# Mutating an antibody Fv against a Calx-beta domain-containing protein

The binder covered a patch of strands and adjoining loops on a Calx-beta domain-containing protein from a Gemmatimonadaceae bacterium. This surface offered hydrophobic side chains, acidic groups and backbone available for hydrogen bonding. All structures and binding effects were computed from modelled interfaces, not measured.

Target: MEISATQLAAGSQMYSVTYSVTATGEADVTSVEYTDASGDAISLSDVSLPWELTFIASGGATVALTAEGTVDGKLLIEYTASDSAGSNRSSNRSCTR

Starting heavy-chain and light-chain variable domains: VH: QVQLVQSGAEVKKPGSSVKVSCKASGGNLIGYPASWVRQAPGQGLEWMGWIFPYYRKTNYAQKFQGRVIITADESSNTAYMELNSLKSEDTAVYYCAKSLGFSPYGGGISLNDGLYIWGQGTMVTVSS VL: DIVLTQTPLSLPVSLGDQASISCRSSQSLLDSNGNTYLHWYLQKPGQSPKLLIYKVSNRFSGVPDRFSGSGSGTDFTLKISRVEAEDLGVYFCSQTLHEQRATFGAGTKLELK

Folding the sequences together gives this model.
Amino acid sequence: MEISATQLAAGSQMYSVTYSVTATGEADVTSVEYTDASGDAISLSDVSLPWELTFIASGGATVALTAEGTVDGKLLIEYTASDSAGSNRSSNRSCTR
Amino acid sequence: QVQLVQSGAEVKKPGSSVKVSCKASGGNLIGYPASWVRQAPGQGLEWMGWIFPYYRKTNYAQKFQGRVIITADESSNTAYMELNSLKSEDTAVYYCAKSLGFSPYGGGISLNDGLYIWGQGTMVTVSS
Amino acid sequence: DIVLTQTPLSLPVSLGDQASISCRSSQSLLDSNGNTYLHWYLQKPGQSPKLLIYKVSNRFSGVPDRFSGSGSGTDFTLKISRVEAEDLGVYFCSQTLHEQRATFGAGTKLELK
């Protein structure tokens, strides 16, 4: 499952971006792919939960997160992006087996 | 993809200083902690310090406190490591390396990921 | 500083062997958020170190699945299920628990018998 690629608002503002993958049950996350601050796709295999990563991105940067695997319960993926003025945006997606 | 390219090898005399550069391309240094790590010939890895340019924060290993200065120039996308009062035991390959991200905690910044991208290394030889 | 003790310092193997490398920390690498900040690197001769596994067990997809990391608290292990020629080199564990004081283990040389 994935969160669709989204651009942060253009401008000179910087954002603190956090990606996370969590589960409420047994999960076997075979891959996580995310877009970093430079726009590069970074891929991880056999990811232990909970998983999170934070980085600083410029305005206009793309955020994207994909996780693949199985879960006995609920698997939640999300991003949050906060600028220096405290404005937030986020997106998440959950699935059950 | 981000690449880190370091300045060339240097030969120095004891008591002098060296300044090694690390230029990023294909990405920006400002949003990541960047570390400096050295390796003496035939020896292991020794962490020296890091800089997080966005927060203008630096951190140095106790062994190097007072002798090392780590800086960054955002306009040239380059980090620098300067080591002063060189001794023969400072002969080593000096690496810059970038982590994937960081963990904010309690108003601080924790370097919680491994060093994902490494420069090619810069040999610094200190000899009389 | 947090001291990381690797054992063994030299590990002679035959190709196809299972290999196991230990890293012990002078204090717990677990933080209050449940994260454990222990990482593994391979350095091949003449090359920069390469990150294999971060935070105990998270393997990059370009790293073969014969590599696995495990452990908790102060005791950590890197296992290679079937050693191949490309796996030879020096393995380092590293910790990044405190924002100020990252450290490395002394290294374990994986070499042919």

Numbering ran sequentially along each chain. Initially, heavy-chain CDR-H2 and CDR-H3 covered target Thr54 to Ile56, while light-chain CDR-L2 lay along target Ser43 to Ser48. Each trial mutated the best design so far, called the reference, and was compared with it.

## Trial 1

Light-chain Asn58 to Pro with Arg59 to Ile likely had no effect on binding, according to the model. In CDR-L2, Pro58 traded a hydrogen bond to the target Ser48 backbone for packing against Leu44 and Val47. Ile59 kept the backbone pairing with target Ser45 but lost the salt bridge to Asp46. Gains and losses may have cancelled, and neither mutation was kept.

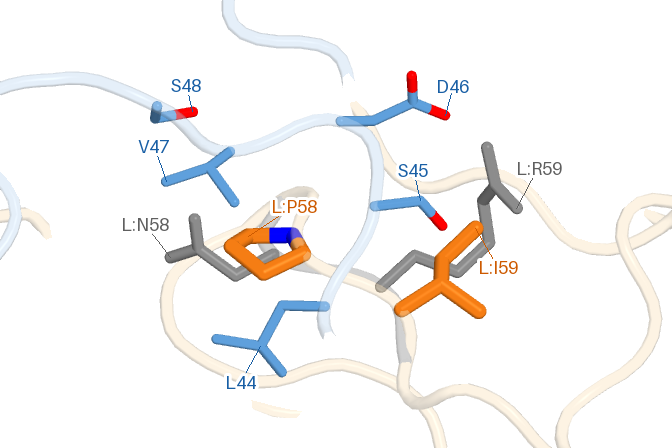
Light-chain Arg59 to Ile and Asn58 to Pro beside target Leu44 to Ser48, with old side chains gray, new ones orange and target residues blue. Throughout, dashed lines are the polar contacts of just the one model drawn; the discussion ignores those that don't recur across predictions.

## Trial 2

Heavy-chain Ser103 to Thr with light-chain Ser57 to Thr raised predicted affinity. Like the serines, Thr103 in CDR-H3 grazed target Glu52 and Thr57 in CDR-L2 hydrogen-bonded to target Ser48, so the contacts did not explain the gain. Both mutations entered the reference.

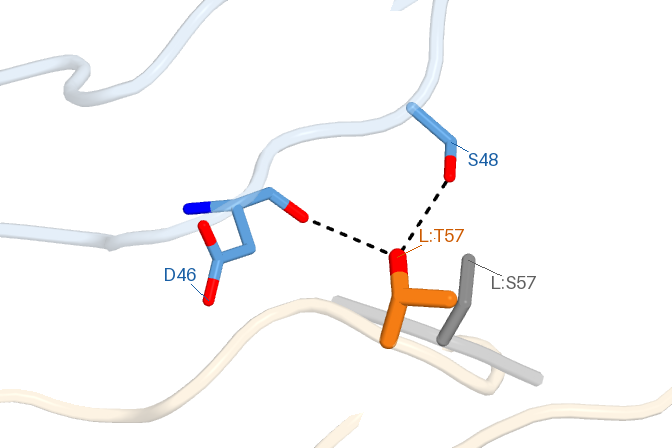
Light-chain Ser57 to Thr near target Asp46 and Ser48.

## Trial 3

After heavy-chain Gly101 to Lys and Phe102 to Leu, with light-chain Asn35 to Thr, predicted affinity was far lower. No reliable complex emerged, and the variant was discarded. In CDR-H3, Phe102 had paired its backbone with target Thr54 and rested against Thr54, Phe55 and Ile56. Losing that ring, or crowding target Leu53 and Thr54 with lysine, could have been responsible. Light-chain Asn35 had only brushed target Glu52.

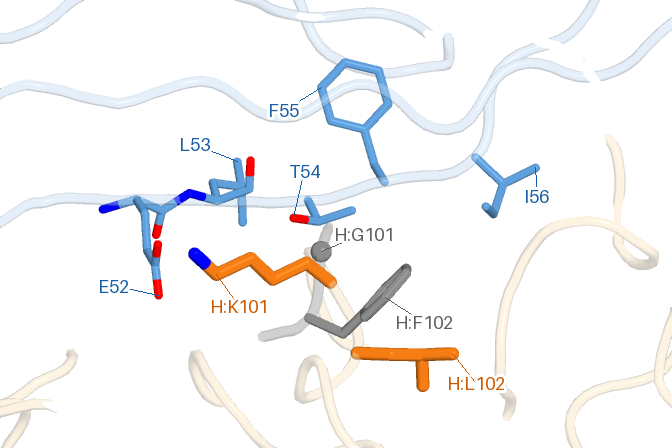
Heavy-chain Phe102 to Leu and Gly101 to Lys, laid onto the earlier pose beside target Glu52 to Ile56.

## Trial 4

With heavy-chain Asp113 to Ser and light-chain Asn58 to Ile, predicted binding surpassed that of the reference. Asn58 had only skimmed the target in that reference, whereas Ile58 settled against target Leu44 and Val47, plausibly burying hydrophobic surface. Ser113 lightly touched target Leu53 and removed a negative charge near an acidic target. Either could have helped, and both were carried forward.

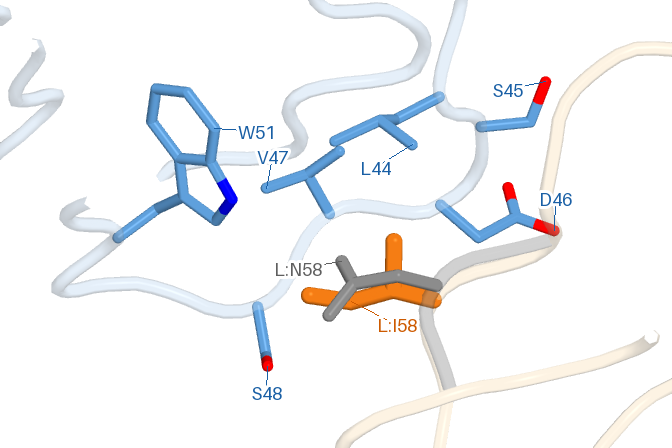
Light-chain Asn58 to Ile among target Leu44 to Ser48 and Trp51.

## Trial 5

Heavy-chain Leu100 to Ile with Gly101 to Arg was judged a large predicted loss and rejected. The model could not place the binder with confidence. Leu100 had lain loosely near target Tyr34 and Leu53, and Gly101 near Leu53 and Thr54. As in trial 3, a long cationic residue replaced the glycine, suggesting limited room there, although neither trial isolated it.

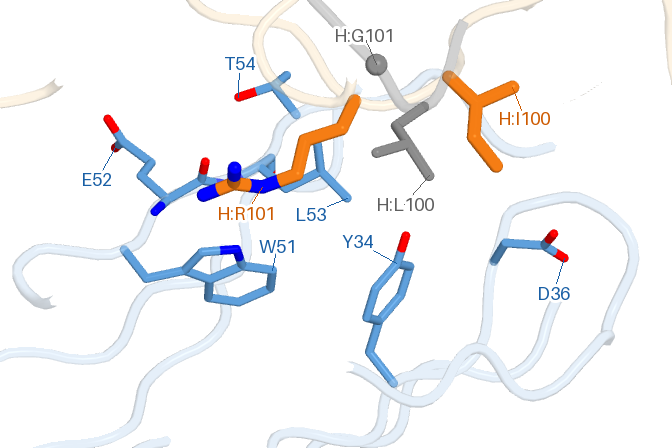
Heavy-chain Leu100 to Ile and Gly101 to Arg, laid onto the earlier pose near target Tyr34, Asp36 and Trp51 to Thr54.

## Trial 6

The predicted outcome of heavy-chain Phe102 to Gln with light-chain Ile58 to Asn was a large loss of binding, with no dependable pose. Polar amides replaced the side chains that had covered target Phe55 and Ile56 at one site and Leu44 and Val47 at the other. Since earlier references had accommodated Asn58, the missing phenylalanine seemed the likelier cause. The reference stood.

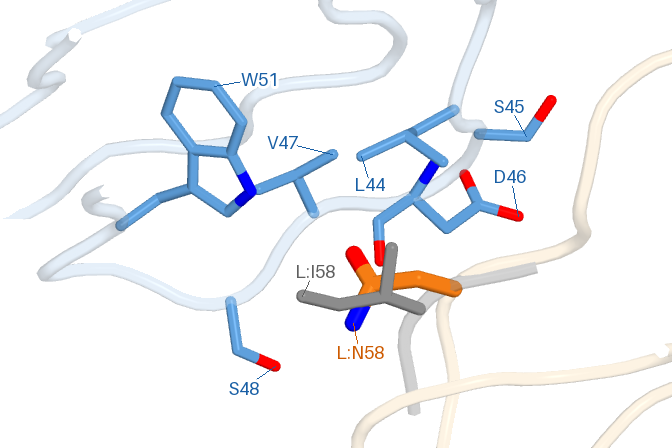
Light-chain Ile58 to Asn, laid onto the earlier pose beside target Leu44 to Ser48 and Trp51.

## Trial 7

Heavy-chain Gly31 to Ile with Tyr32 to Leu left binding about the same, by the model's account. In CDR-H1, Ile31 gave up a backbone hydrogen bond with target Ile56 for side-chain contact with Met14, Ile56 and Ala57. Leu32 largely lost the tyrosine's contact with target Ala37. The exchange appeared even and was not adopted.

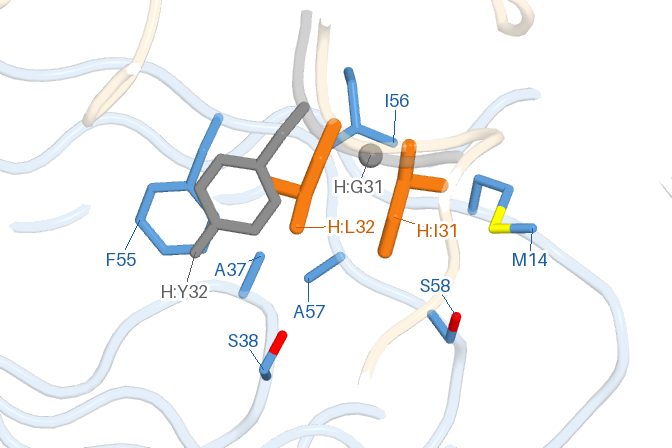
Heavy-chain Gly31 to Ile and Tyr32 to Leu near target Met14, Ala37, Ser38 and Phe55 to Ser58.

## Trial 8

Heavy-chain Leu115 to Phe, with light-chain Phe60 to Ile and Arg101 to Asn, increased predicted affinity. Positions 115 and 101 had no persistent target contact before or after, and Ile60 lost most of the ring's contact with target Ile42 and Leu44. Elsewhere, heavy-chain Leu100 and Asn112 closed onto target Leu53, Asn112 hydrogen-bonded to the Glu52 backbone, and heavy-chain Pro104 loosened from target Thr54. The benefit may therefore have come indirectly, through a reseated CDR-H3. All three mutations joined the reference.

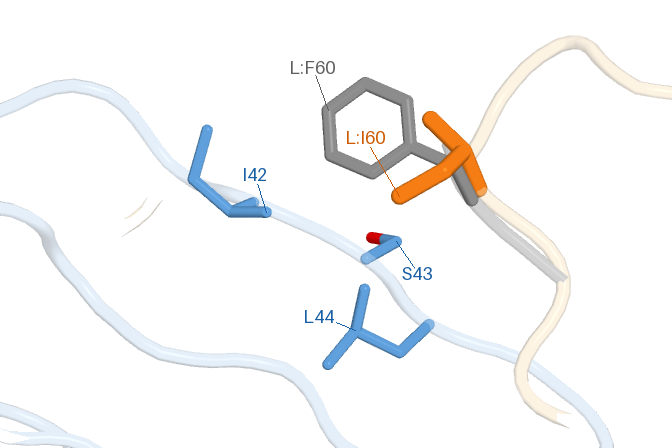
Light-chain Phe60 to Ile beside target Ile42, Ser43 and Leu44.

## Trial 9

Following heavy-chain Ser113 to Ile and Gly114 to Pro, computed affinity was essentially unchanged. Ile113 reached target Leu53, but heavy-chain Leu100 lost its hold on that residue, so one hydrophobic contact apparently replaced another. Position 114 stayed clear of the target. Neither mutation was retained.

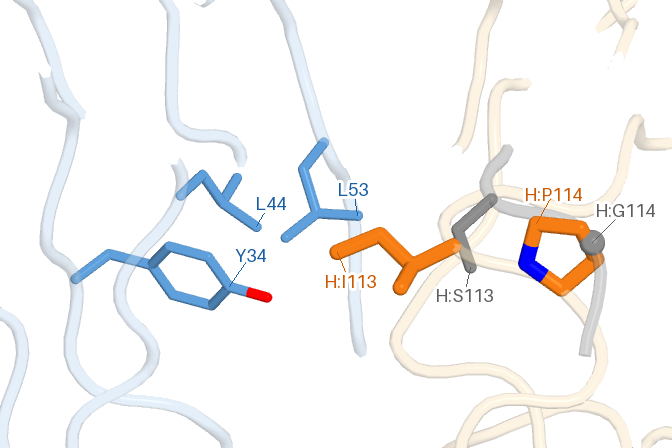
Heavy-chain Ser113 to Ile and Gly114 to Pro near target Tyr34, Leu44 and Leu53.

## Trial 10

With heavy-chain Leu100 to Met and light-chain Lys55 to Arg, modelled binding resembled that of the reference. Met100 lay against target Tyr34 instead of Leu53. Arg55 hydrogen-bonded to the backbone of target Pro50 and Glu52, which lysine had only grazed, and heavy-chain Thr103 bonded to Glu52. Such bonds may scarcely repay the cost of displacing water. The variant was set aside.

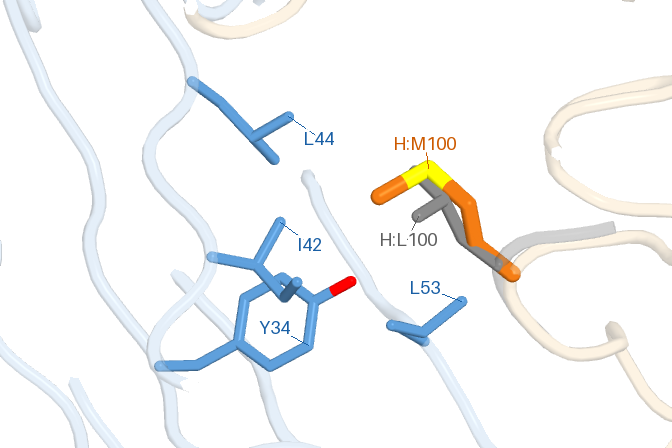
Heavy-chain Leu100 to Met among target Tyr34, Ile42, Leu44 and Leu53.

## Trial 11

For heavy-chain Tyr116 to Arg with light-chain Tyr54 to Asp, the computed verdict was neutral. Arg116 replaced a faint contact with target Ile42 by a salt bridge to Asp36. Asp54, in the framework, lost the tyrosine's packing against target Leu44 and its hydrogen bond to Trp51. The salt bridge, along with new packing by heavy-chain Ile30 and Pro104, may have compensated. The reference was unchanged.

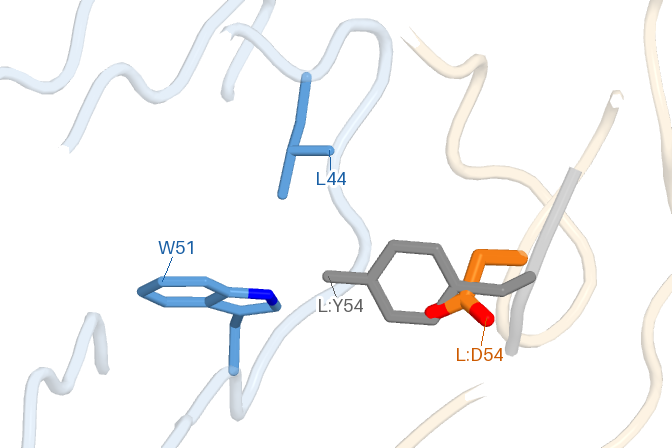
Light-chain Tyr54 to Asp beside target Leu44 and Trp51.

## Trial 12

The outcome of light-chain Lys55 to Arg with Thr57 to Ile was no real change in predicted binding. Arg55 remained peripheral, without the hydrogen bonds seen in trial 10. Ile57 exchanged a hydrogen bond to the target Asp46 backbone for contact with Ser48, suggesting that the hydroxyl was dispensable. Neither mutation was kept.

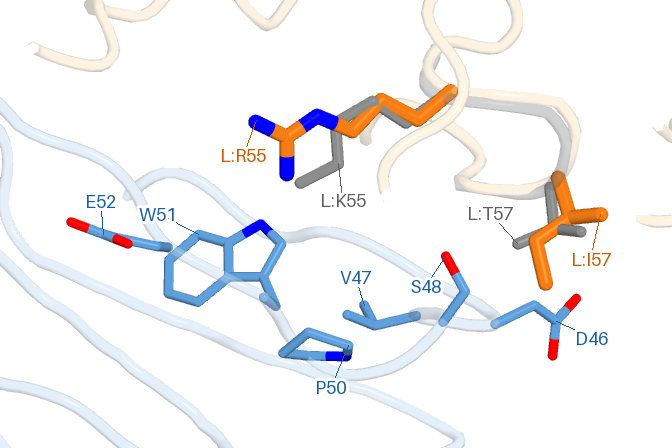
Light-chain Thr57 to Ile and Lys55 to Arg near target Asp46 to Ser48 and Pro50 to Glu52.

## Trial 13

Heavy-chain Gly27 to Ala with light-chain Gly34 to Leu likely made little difference to binding in the model. Ala27, like glycine, just reached target Ser38, while Leu34 in CDR-L1 added packing against target Pro50. Backbone hydrogen bonds from heavy-chain Gln1 to target Asp40 and heavy-chain Gly31 to target Ile56 disappeared, perhaps offsetting that addition. The reference stood.

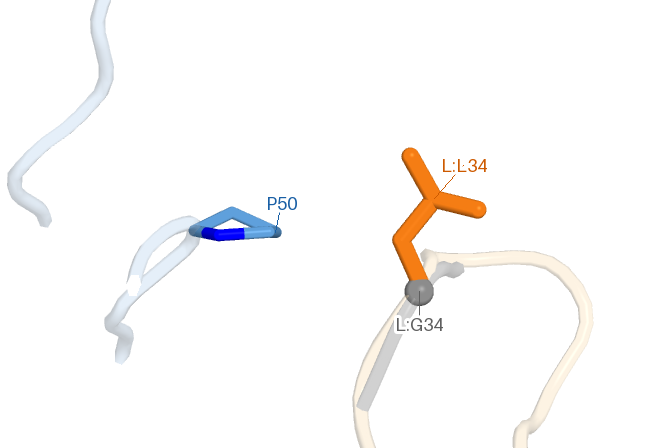
Light-chain Gly34 to Leu beside target Pro50.

## Trial 14

Heavy-chain Leu100 to Ile with Pro104 to Gly lowered predicted affinity and was rejected. Ile100 kept contact with target Leu53 and added Tyr34, but Gly104 lost a slight contact with target Thr54, and heavy-chain Gly31 lost its bond to target Ile56. Branching near the backbone at 100, or added flexibility at 104, may have unsettled CDR-H3.

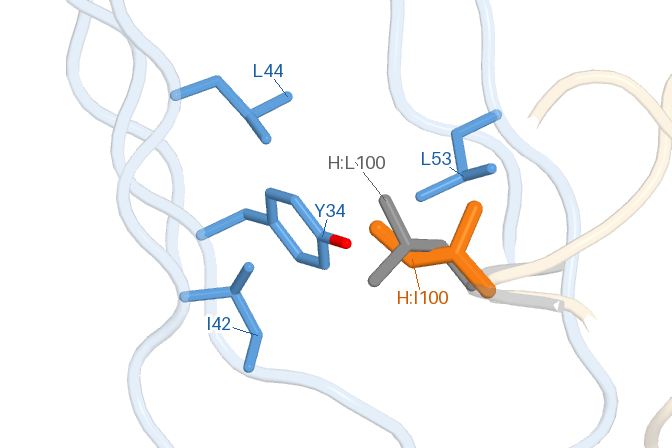
Heavy-chain Leu100 to Ile among target Tyr34, Ile42, Leu44 and Leu53.

## Trial 15

After light-chain Asn35 to Tyr and Ile58 to Phe, predicted affinity turned out far lower. Tyr35 spread over target Pro50, Trp51 and Glu52, while Phe58 left target Leu44 for Ser48 and Trp51, retaining Val47. Despite the broader contact, either ring may have been too bulky for a good fit. Both were discarded.

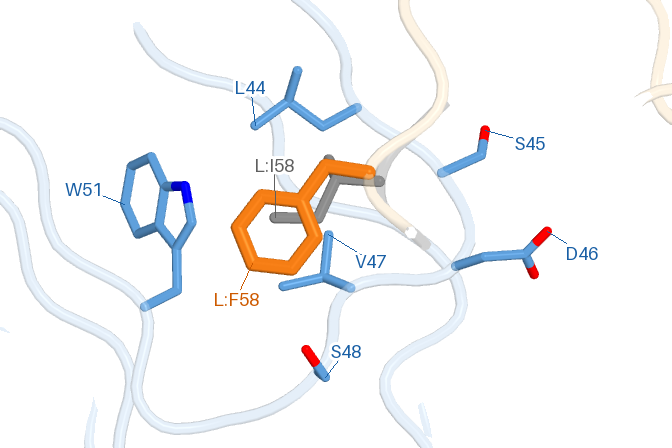
Light-chain Ile58 to Phe among target Leu44 to Ser48 and Trp51.

## Trial 16

With light-chain Ile58 to Met and Ser61 to Ile, predicted binding trailed that of the reference. Ile61 preserved the serine's backbone pairing and contact with target Ser43. Met58, like Phe58, reached target Val47 and Trp51 but left Leu44, hinting that compact isoleucine fitted this site better. The variant was dropped.

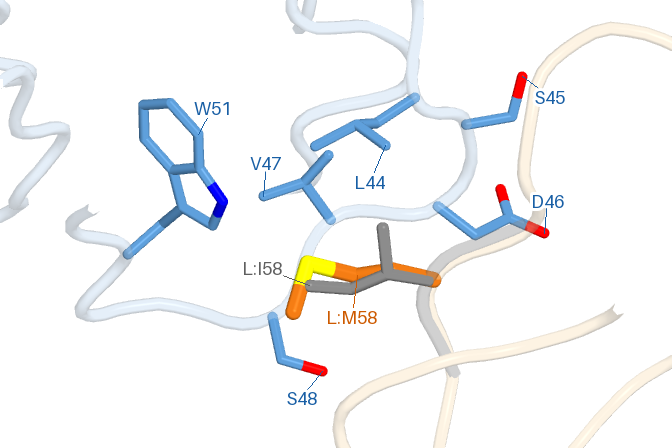
Light-chain Ile58 to Met among target Leu44 to Ser48 and Trp51.

## Trial 17

Heavy-chain Gly27 to Ala, Gly31 to Ser and Tyr54 to Val together were judged a large predicted loss, with no credible docked structure. Tyr54 in CDR-H2 had covered target Met14 and Ile56, which the shorter valine probably could not do. Ala27 and a different substitution at Gly31 had appeared in neutral variants, making the tyrosine the main suspect. None was kept.

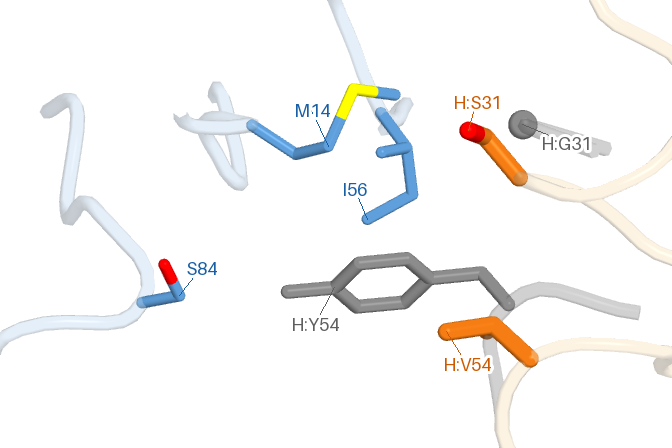
Heavy-chain Gly31 to Ser and Tyr54 to Val, laid onto the earlier pose near target Met14, Ile56 and Ser84.

## Trial 18

Heavy-chain Pro104 to Gly with light-chain Lys55 to Gln produced no real change in predicted binding and was not adopted. Gly104 withdrew from target Thr54, Gln55 brushed only target Ser48, and heavy-chain Leu100 slipped off target Leu53. The tolerance of Gly104 here pointed tentatively to Ile100 as the liability in trial 14.

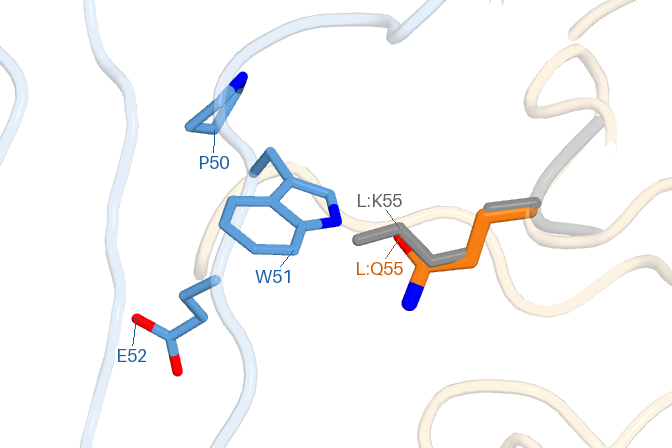
Light-chain Lys55 to Gln near target Pro50, Trp51 and Glu52.

## The final design and the target's preferences

The best design came from trial 8. It carried heavy-chain Thr103, Ser113 and Phe115, and light-chain Thr57, Ile58, Ile60 and Asn101. Its interface was modelled with confidence, and its predicted binding far exceeded that of the start.

Final sequences: VH: QVQLVQSGAEVKKPGSSVKVSCKASGGNLIGYPASWVRQAPGQGLEWMGWIFPYYRKTNYAQKFQGRVIITADESSNTAYMELNSLKSEDTAVYYCAKSLGFTPYGGGISLNSGFYIWGQGTMVTVSS VL: DIVLTQTPLSLPVSLGDQASISCRSSQSLLDSNGNTYLHWYLQKPGQSPKLLIYKVTIRISGVPDRFSGSGSGTDFTLKISRVEAEDLGVYFCSQTLHEQNATFGAGTKLELK

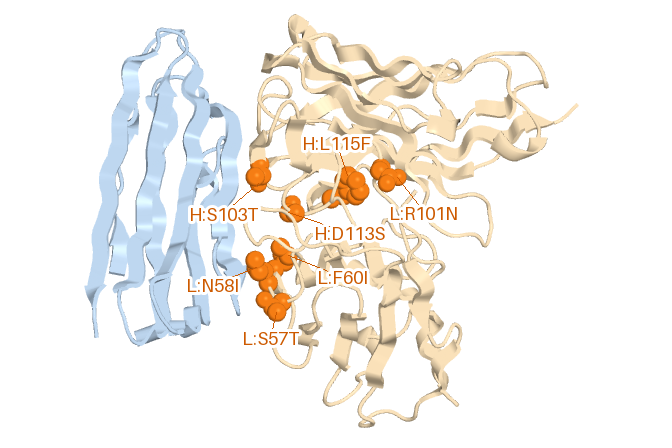
The final complex, with the target pale blue, the binder pale orange and side chains that differ from the start as orange spheres.

The predictions favored hydrophobic cover at two sites, supported by backbone pairing. Around target Ile56, they favored aromatic residues at heavy-chain 102 and 54, accompanied by the unmutated Phe52 and Tyr55, with Phe102 pairing with the target Thr54 backbone. Against target Leu44 and Val47, they favored a compact, branched side chain at light-chain 58, while light-chain Arg59 and Ser61 paired with target Ser45 and Ser43. Between these sites, heavy-chain Leu100 and Asn112 met target Leu53.

Variants fared poorly when they removed the ring at heavy-chain 102 or 54, put a long cationic residue at heavy-chain 101 or isoleucine at 100, or replaced light-chain Ile58 with Phe, Met or Asn. These mutations always came with others, so the individual causes remained inferences. Added contacts at the periphery brought no net predicted benefit on the evidence of these trials, and the predictions favored preserving the fit at the two hydrophobic sites over enlarging the interface.